Researcher: The binder covers a mostly helical face of the bacterial nucleoid-associated protein AUJ55_10525, along with a neighbouring strand and loops. It is a nanobody, numbered sequentially along its chain.

The target sequence: MQKKMTDLQDELGQREVEGQAGGGQVSVRINGKREVLKVSIDPALVQDGDVAFLEDMVAAALNDGLTKVDEINKEAMSGLAGGLNIPGMNMPGFPF

The starting binder: QVQLVESGGGSVQAGGSLRLSCAASGYVSGIVPIAWFRQAPGKGDERVAVIRRESGKTNYADSVKGRFTISQDNAKNTVYLQMNSLKPEDTALYYCASLSRTRSGRLIENWGQGTQVTVSS

Structure prediction before any mutation:
């Protein structure tokens, strides 16, 4: 149990997603452990001087990224107990 | 879920005017701001104007200040973009987007499909 959970956490930390808002004017990189790795903001959005809109865009990009992390976690969990059986691999129970 | 539908695009001569509409439906009570964006051929997206639902506060890109006006009719859940003194460089696909809170409180983005505006000299 604990070894499988540790290995799962290591695998999730290796996977990354990109959350976006405004057609990519704000993007965030997040890994499967929900650690934020980078926030990127288009300078044009900063030059607009609309801080409230920028804050809203960052929140939307983060939520988009966290939704994508949830999908990664769901896929990892679906493989854990039943037959962590990636086609062509014979590794029941680990890594995923 | 919020749905956004634009209308009012078309062709007009330079100096003319158009009014765009963005009709919102679905969970409209969660909308925080609605913004108009435009995408000209070969260029990236530009945020043209934004209005915040509760305060009515607006903000405009420098390229359209004094010519464009964003407004809202909350009874109809509709936001308008009045575009005056149009120039050929205003030619673009115009679309609205909203940021809205879900029932769980998450702030998410919604996009319309867009309406074409063409300004000829």
């Amino acid at each position: 149990m604990q070894k499988k959970m540790t290995d799962l956490q290591d695998e999730l930390g290796q996977r990354e997603v990109e959350g976006q808002a405004g057609g990519g004017q704000v993007s965030v990189r997040i890994n499967g452990k929900r650690e934020v790795l980078k926030v990127s903001i288009d300078p044009a959005l900063v030059q607009d001087g609309d801080v409230a809109f920028l804050e809203d865009m960052v929140a939307a990009a983060l939520n988009d990224g966290l939704t994508k992390v949830d999908e990664i976690n769901k896929e990892a969990m679906s493989g854990l107990a039943g037959g962590l059986n990636i086609p062509g691999m014979n590794m029941p129970g680990f890594p995923f | 879920q919020v749905q956004l539908v634009e209308s009012g695009g078309g062709s007009v001569q330079a100096g003319g005017s158009l009014r765009l509409s963005c009709a919102a439906s679905g969970y409209v009570s969660g909308i925080v701001p609605i913004a108009w964006f435009r995408q000209a051929p070969g260029k990236g997206d530009e945020r043209v104007a934004v209005i915040r639902r509760e305060s009515g506060k607006t903000n405009y890109a420098d390229s359209v200040k004094g010519r464009f006006t964003i407004s809202q009719d909350n009874a109809k859940n509709t936001v308008y973009l009045q575009m005056n003194s149009l120039k050929p460089e205003d030619t673009a696909l115009y679309y609205c987007a909203s940021l809205s809170r879900t029932r769980s409180g998450r702030l998410i983005e919604n996009w319309g499909q867009g309406t074409q505006v063409t300004v000829s000299s």

Modeller: That surface mixes the target's hydrophobic Phe53 and Met57 with acidic Asp48, Asp50 and Asp56, polar Asn63 and Thr67, and small Ala21 and Gly22. All structures here are predicted, and every outcome is computed from them rather than measured. Each trial is compared with the reference, the best design so far.

Researcher: Would you expect Leu107Asn, in CDR3, to destabilise the complex?

Modeller: Yes, it is likely destabilised. Leu107 lies against the target's Asp56 and Ala59, and its backbone hydrogen-bonds to Asn63. The variant has no reliable predicted placement, so its contacts are unknown. A polar amide probably cannot replace leucine's hydrophobic fit against the helix.

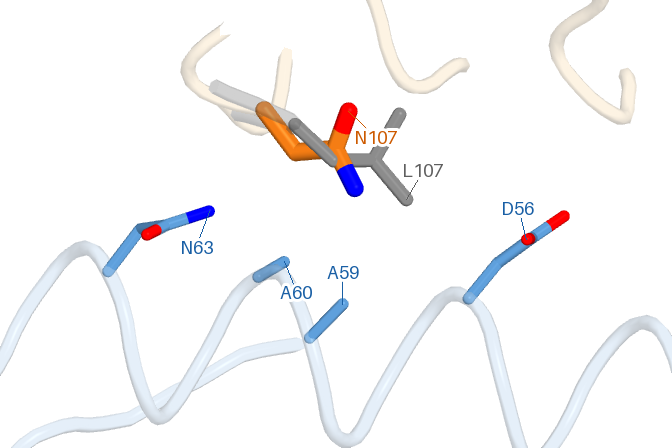
Leu107Asn near target Asp56, Ala59 and Asn63, with the old side chain gray, the new one orange and target residues blue. In every panel, a dashed line is a polar contact in that particular model; a bond that most other predictions lack is treated as absent in the text.

Researcher: Does Asn59Tyr + Ile108Leu, in CDR2 and CDR3, make a weaker binder?

Modeller: No, predicted binding is about unchanged. Asn59 touches the target's Asp50, while tyrosine hydrogen-bonds to it and also reaches Asp48. Binder residue 108 goes from grazing target Ala60 to grazing Asn63. The added contacts bring the pair no net benefit.

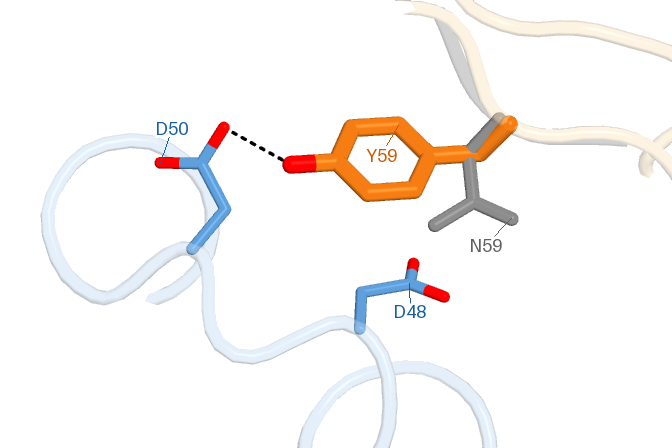
Asn59Tyr beside target Asp48 and Asp50, with the old binder laid onto the new pose.

Researcher: Is Glu109Asp, in CDR3, an improvement over the reference?

Modeller: No, it is predicted to be a step backward. Glu109 rests on the target's Ala21 and hydrogen-bonds to the Gly22 backbone. With aspartate, the binder's position becomes uncertain. The charge is the same, so the shorter side chain may simply fail to reach.

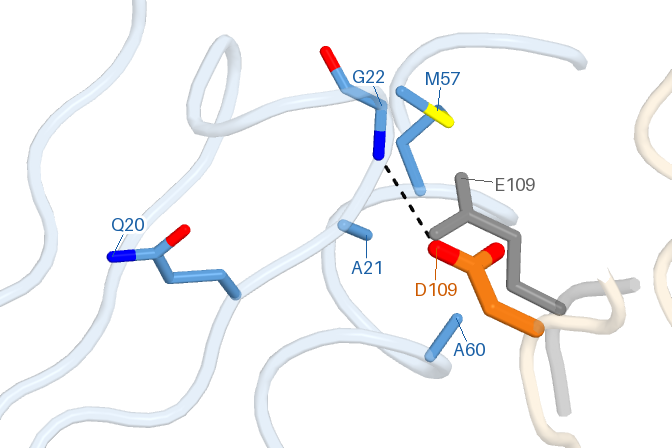
Glu109Asp near target Gln20, Ala21 and Gly22.

Researcher: Should Asn59Tyr + Arg106Thr destabilise the complex?

Modeller: No, stability likely stays about the same. Tyr59 again hydrogen-bonds to the target's Asp50. In CDR3, threonine still touches target Asn63 but gives up arginine's hydrogen bonds to the Asn63 backbone and Thr67. The binder's Trp111 also picks up target Gly23. Either those arginine bonds matter little or the gains offset them.

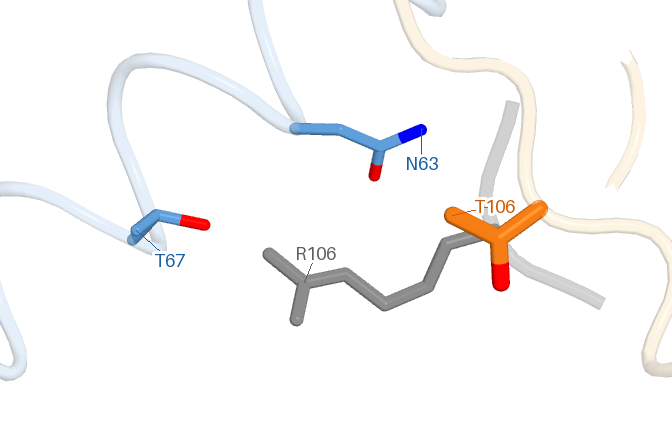
Arg106Thr beside target Asn63 and Thr67.

Researcher: Does Leu107Lys weaken binding?

Modeller: Yes, predicted binding is far weaker. Leucine's fit against target Asp56 and Ala59 gives way to a complex that cannot be modelled with confidence. Lysine might seem a good partner for Asp56, but together with the asparagine result, this suggests the site prefers a nonpolar side chain.

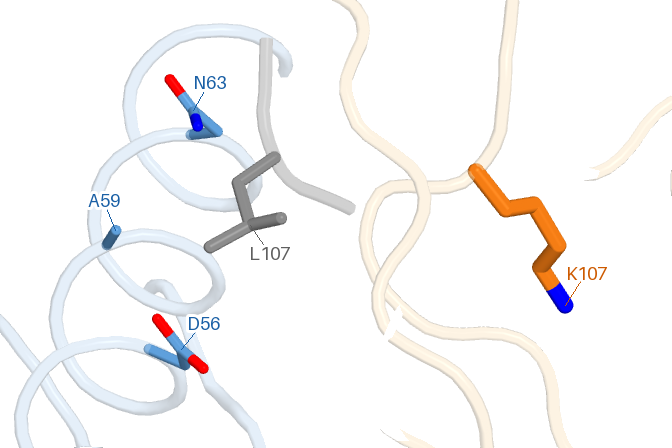
Leu107Lys near target Asp56, Ala59 and Asn63, with the variant laid onto the earlier design's pose.

Researcher: Does Val32Leu, in CDR1, improve on the reference?

Modeller: No, it is predicted to be on par. Valine only brushes the target's Asp56, and leucine makes no consistent contact. The binder's Arg106 also loses its bond to the target's Asn63 backbone, without evident cost. Position 32 looks peripheral.

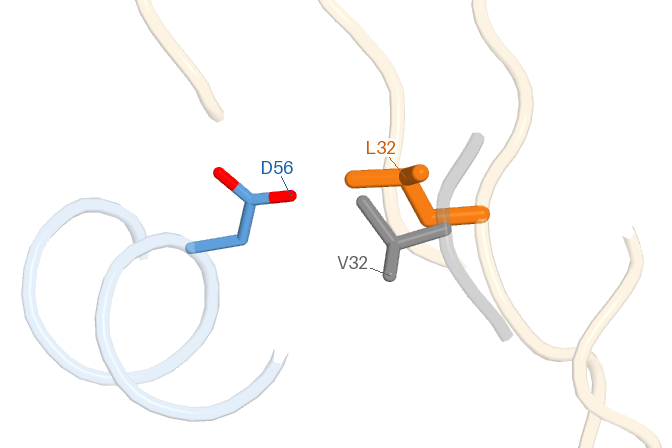
Val32Leu near target Asp56, with the old binder laid onto the new pose.

Researcher: Would you expect Pro33Thr, next along CDR1, to destabilise the complex?

Modeller: No, it is likely stabilised. Proline hardly meets the target's Asp56, whereas threonine settles against Phe53, and the binder's Leu99 now reaches that ring too. Removing proline's backbone constraint may let the binder close around Phe53. This becomes the reference.

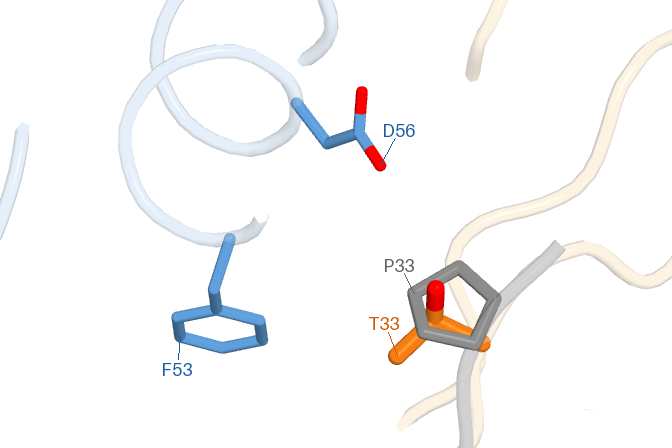
Pro33Thr beside target Phe53 and Asp56.

Researcher: Does Glu109Tyr make a weaker binder?

Modeller: Yes, weaker in the prediction. Glutamate's contacts with target Ala21 and Gly22 give way to an unresolved binding arrangement. Since neither a shorter acid nor a bulky ring substitutes well, the site seems to favor glutamate's combination of reach and hydrogen bonding.

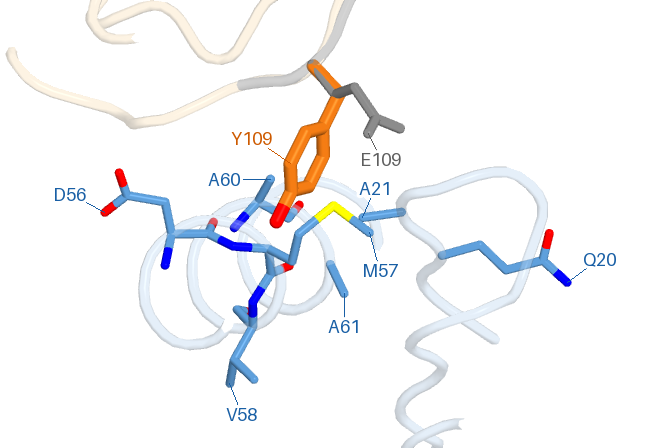
Glu109Tyr near target Ala21, Met57 and Ala60, with the variant laid onto the earlier design's pose.

Researcher: Is Arg53Ile + Arg106Lys an improvement?

Modeller: Yes, a predicted improvement, and the new reference. Binder residue 53, in CDR2, makes no lasting target contact in either form. Lys106 still touches the target's Asn63 but loses arginine's hydrogen bonds there and to Thr67. These contacts don't explain the gain, and neither replacement can be credited alone.

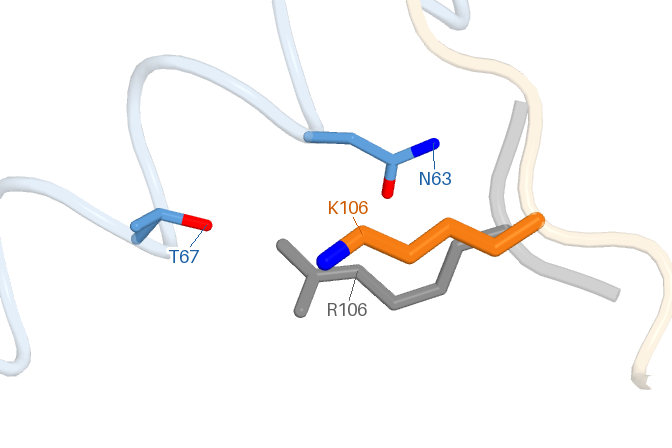
Arg106Lys beside target Asn63 and Thr67.

Researcher: Would Val50Ile + Lys106Arg destabilise the complex?

Modeller: Yes, it is likely destabilised by a wide margin. Arg106 recovers its bonds to target Asn63 and Thr67, and Ile50 in CDR2 touches Phe53 as valine does. However, the binder's Ala35 and Phe37 lose that ring, and its Asn59 loses target Asp50. Isoleucine's extra methyl may push Phe53 away, though the arginine could contribute to the decline.

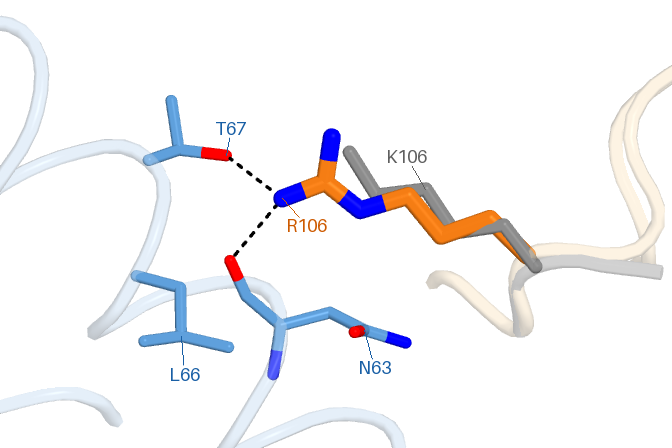
Lys106Arg beside target Asn63, Leu66 and Thr67.

Researcher: Does Leu99Phe, in CDR3, weaken binding?

Modeller: No, it is predicted to strengthen it. Phenylalanine keeps leucine's contacts with target Phe53, Asp56 and Met57 and extends to Ala60. The binder's Thr33 gains a hydrogen bond to Asp56, and its Arg52 gains contact with target Ala52. The broad ring probably covers this largely hydrophobic patch more fully. This is now the reference.

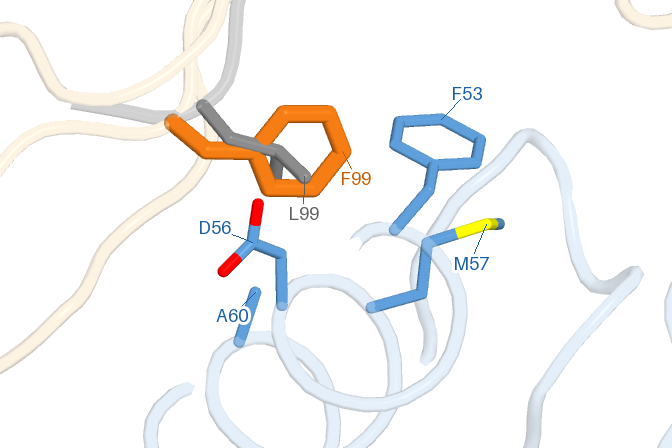
Leu99Phe against target Phe53, Asp56, Met57 and Ala60.

Researcher: Is Asn59Leu an improvement over that reference?

Modeller: No, the prediction is a step backward. By now Asn59 hydrogen-bonds to the target's Asp50, and leucine keeps the contact without the bond. A purely nonpolar group probably makes a poor neighbour for a carboxylate, whereas tyrosine can offer a hydroxyl.

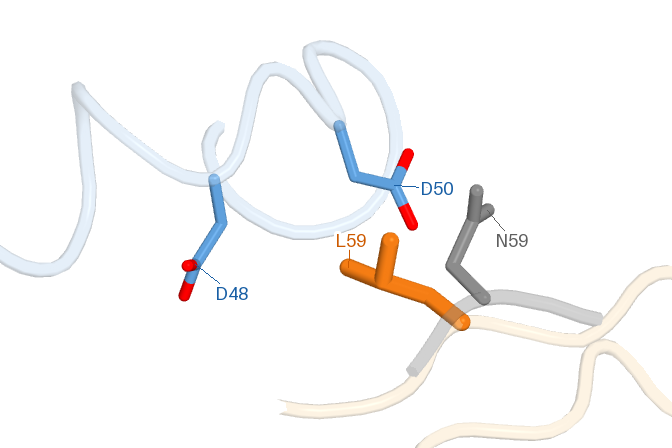
Asn59Leu beside target Asp48 and Asp50.

Researcher: Would you expect Lys106Thr to destabilise the complex?

Modeller: No, stability is likely about the same. Both side chains touch the target's Asn63, and the binder's Trp111 again picks up target Gly23. Length and positive charge appear dispensable here, so Lys106 stays in the reference only by default.

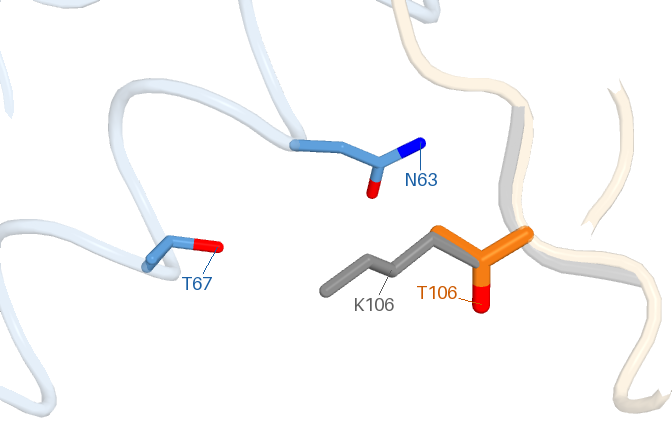
Lys106Thr near target Asn63 and Thr67.

Researcher: Does Asn59Ser make a weaker binder?

Modeller: No, expected binding is essentially unchanged. Serine preserves both the contact and the hydrogen bond with target Asp50. Across asparagine, tyrosine, leucine and serine, the ability to donate a hydrogen bond seems to matter more than size.

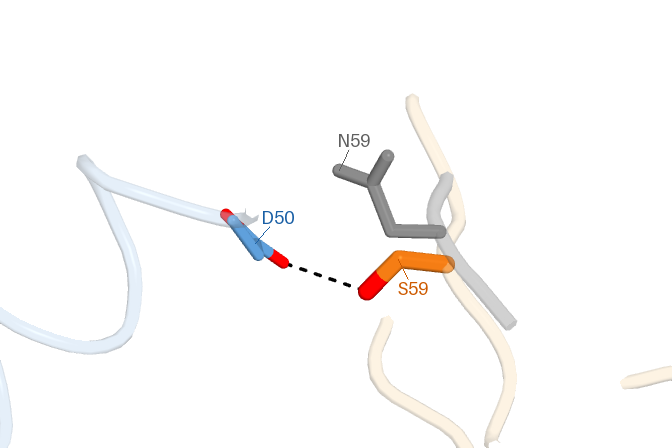
Asn59Ser beside target Asp50.

Researcher: Is Arg52Tyr, in CDR2, an improvement?

Modeller: No, it is modelled as a step backward. Arginine touches the target's Ala52 and forms a salt bridge with Asp56. Tyrosine keeps Ala52 and hydrogen-bonds to target Asp50 and the Phe53 backbone, but the salt bridge goes. The binder's Thr33 also loses Phe53 and Asp56, and its Phe99 loses Asp56. The new bonds apparently cannot repay that disruption.

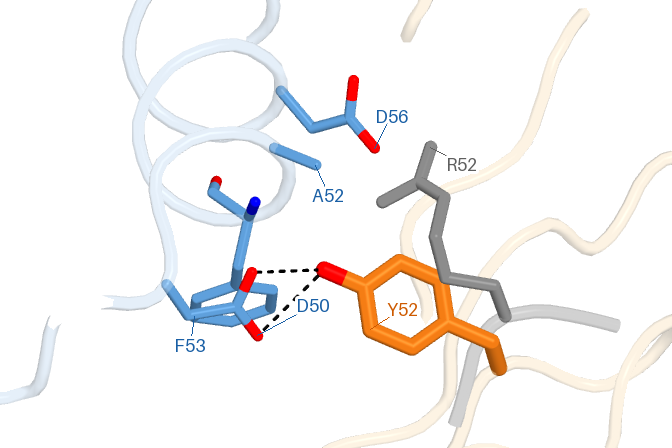
Arg52Tyr among target Asp50, Ala52, Phe53 and Asp56.

Researcher: Should Thr33Ser destabilise the complex?

Modeller: No, stability likely stays about level. Threonine touches target Phe53 and hydrogen-bonds to Asp56, while serine only skims them, and the binder's Asn59 loses its bond to target Asp50. These losses cost surprisingly little, so the earlier gain may owe more to removing proline than to threonine's own contacts.

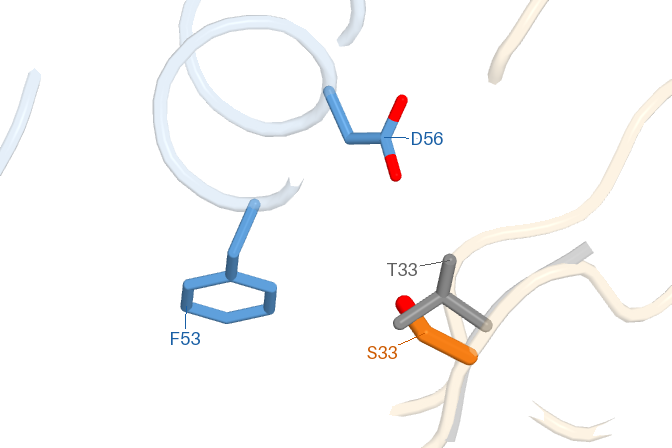
Thr33Ser near target Phe53 and Asp56.

Researcher: Does Lys106Ala weaken binding?

Modeller: No, predicted binding is much the same. Lysine lies against the target's Asn63, while alanine scarcely reaches it. Losing most of the side chain without penalty suggests that it contributes little.

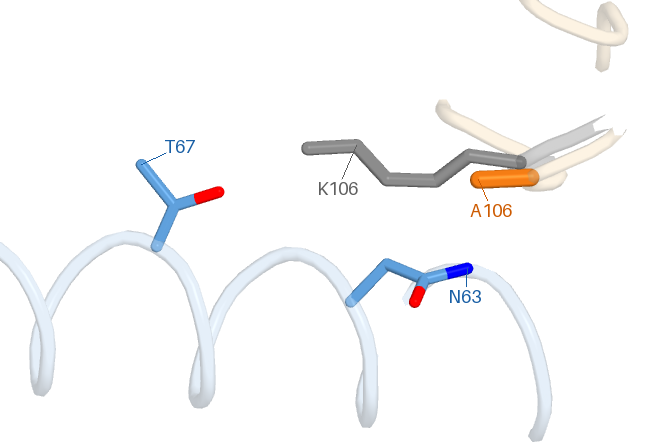
Lys106Ala near target Asn63 and Thr67.

Researcher: Is Phe99Met + Lys106Gln an improvement?

Modeller: No, it is predicted to be a large step backward. Methionine keeps target Asp56, Met57 and Ala60 but loses Phe53, while Gln106 still touches Asn63. The binder's Thr33 loses Phe53 and its bond to Asp56, and its Arg52 loses target Ala52. Given the tolerance at 106, losing the ring at 99 is the likelier cause, though this trial cannot separate the two.

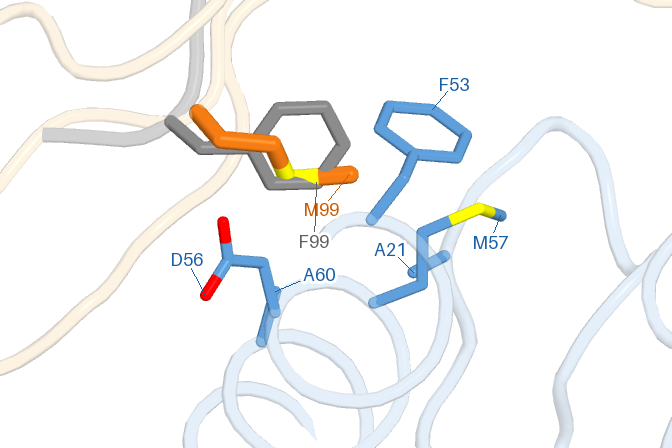
Phe99Met near target Phe53, Asp56, Met57 and Ala60.

Researcher: Which design is best overall?

Modeller: The one carrying Pro33Thr + Arg53Ile + Leu99Phe + Arg106Lys. It is predicted to bind far better than the start, with moderate confidence in the modelled interface.

Its sequence: QVQLVESGGGSVQAGGSLRLSCAASGYVSGIVTIAWFRQAPGKGDERVAVIRIESGKTNYADSVKGRFTISQDNAKNTVYLQMNSLKPEDTALYYCASFSRTRSGKLIENWGQGTQVTVSS

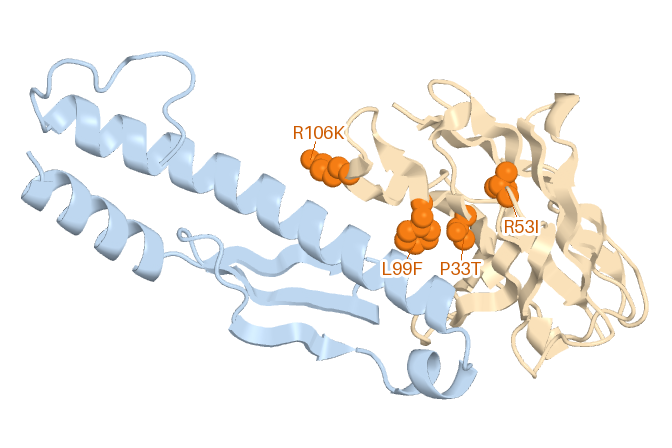
The whole final complex, with the target pale blue, the binder pale orange and the side chains that differ from the start as orange spheres.

Researcher: What does this target want from a binder?

Modeller: The predictions favor a close enclosure of the target's Phe53, supplied here by the binder's Thr33, Ala35, Phe37, Arg47, Val50 and Phe99. On the binder, they favor an aromatic ring at 99, threonine or serine at 33, and hydrophobic leucine at 107 against the target helix.

Around that core, they favor binder Arg52 paired with target Asp56, a hydrogen-bond donor at binder position 59 facing target Asp50, and binder Glu109 reaching the target's Gly22 backbone. The binder's Arg47 also forms a salt bridge with target Asp48, although no trial tests it. Binder position 106 accepts lysine, threonine or alanine about equally.

The predictions argue against proline at 33, tyrosine at 52, leucine at 59, polar or charged replacements at 107, and shortening or enlarging Glu109. More tentatively, because each comes paired with another replacement, they disfavor isoleucine at 50 and methionine at 99. Extra hydrogen bonds appear to be a poor trade when they loosen the fit around the target's Phe53 and Asp56.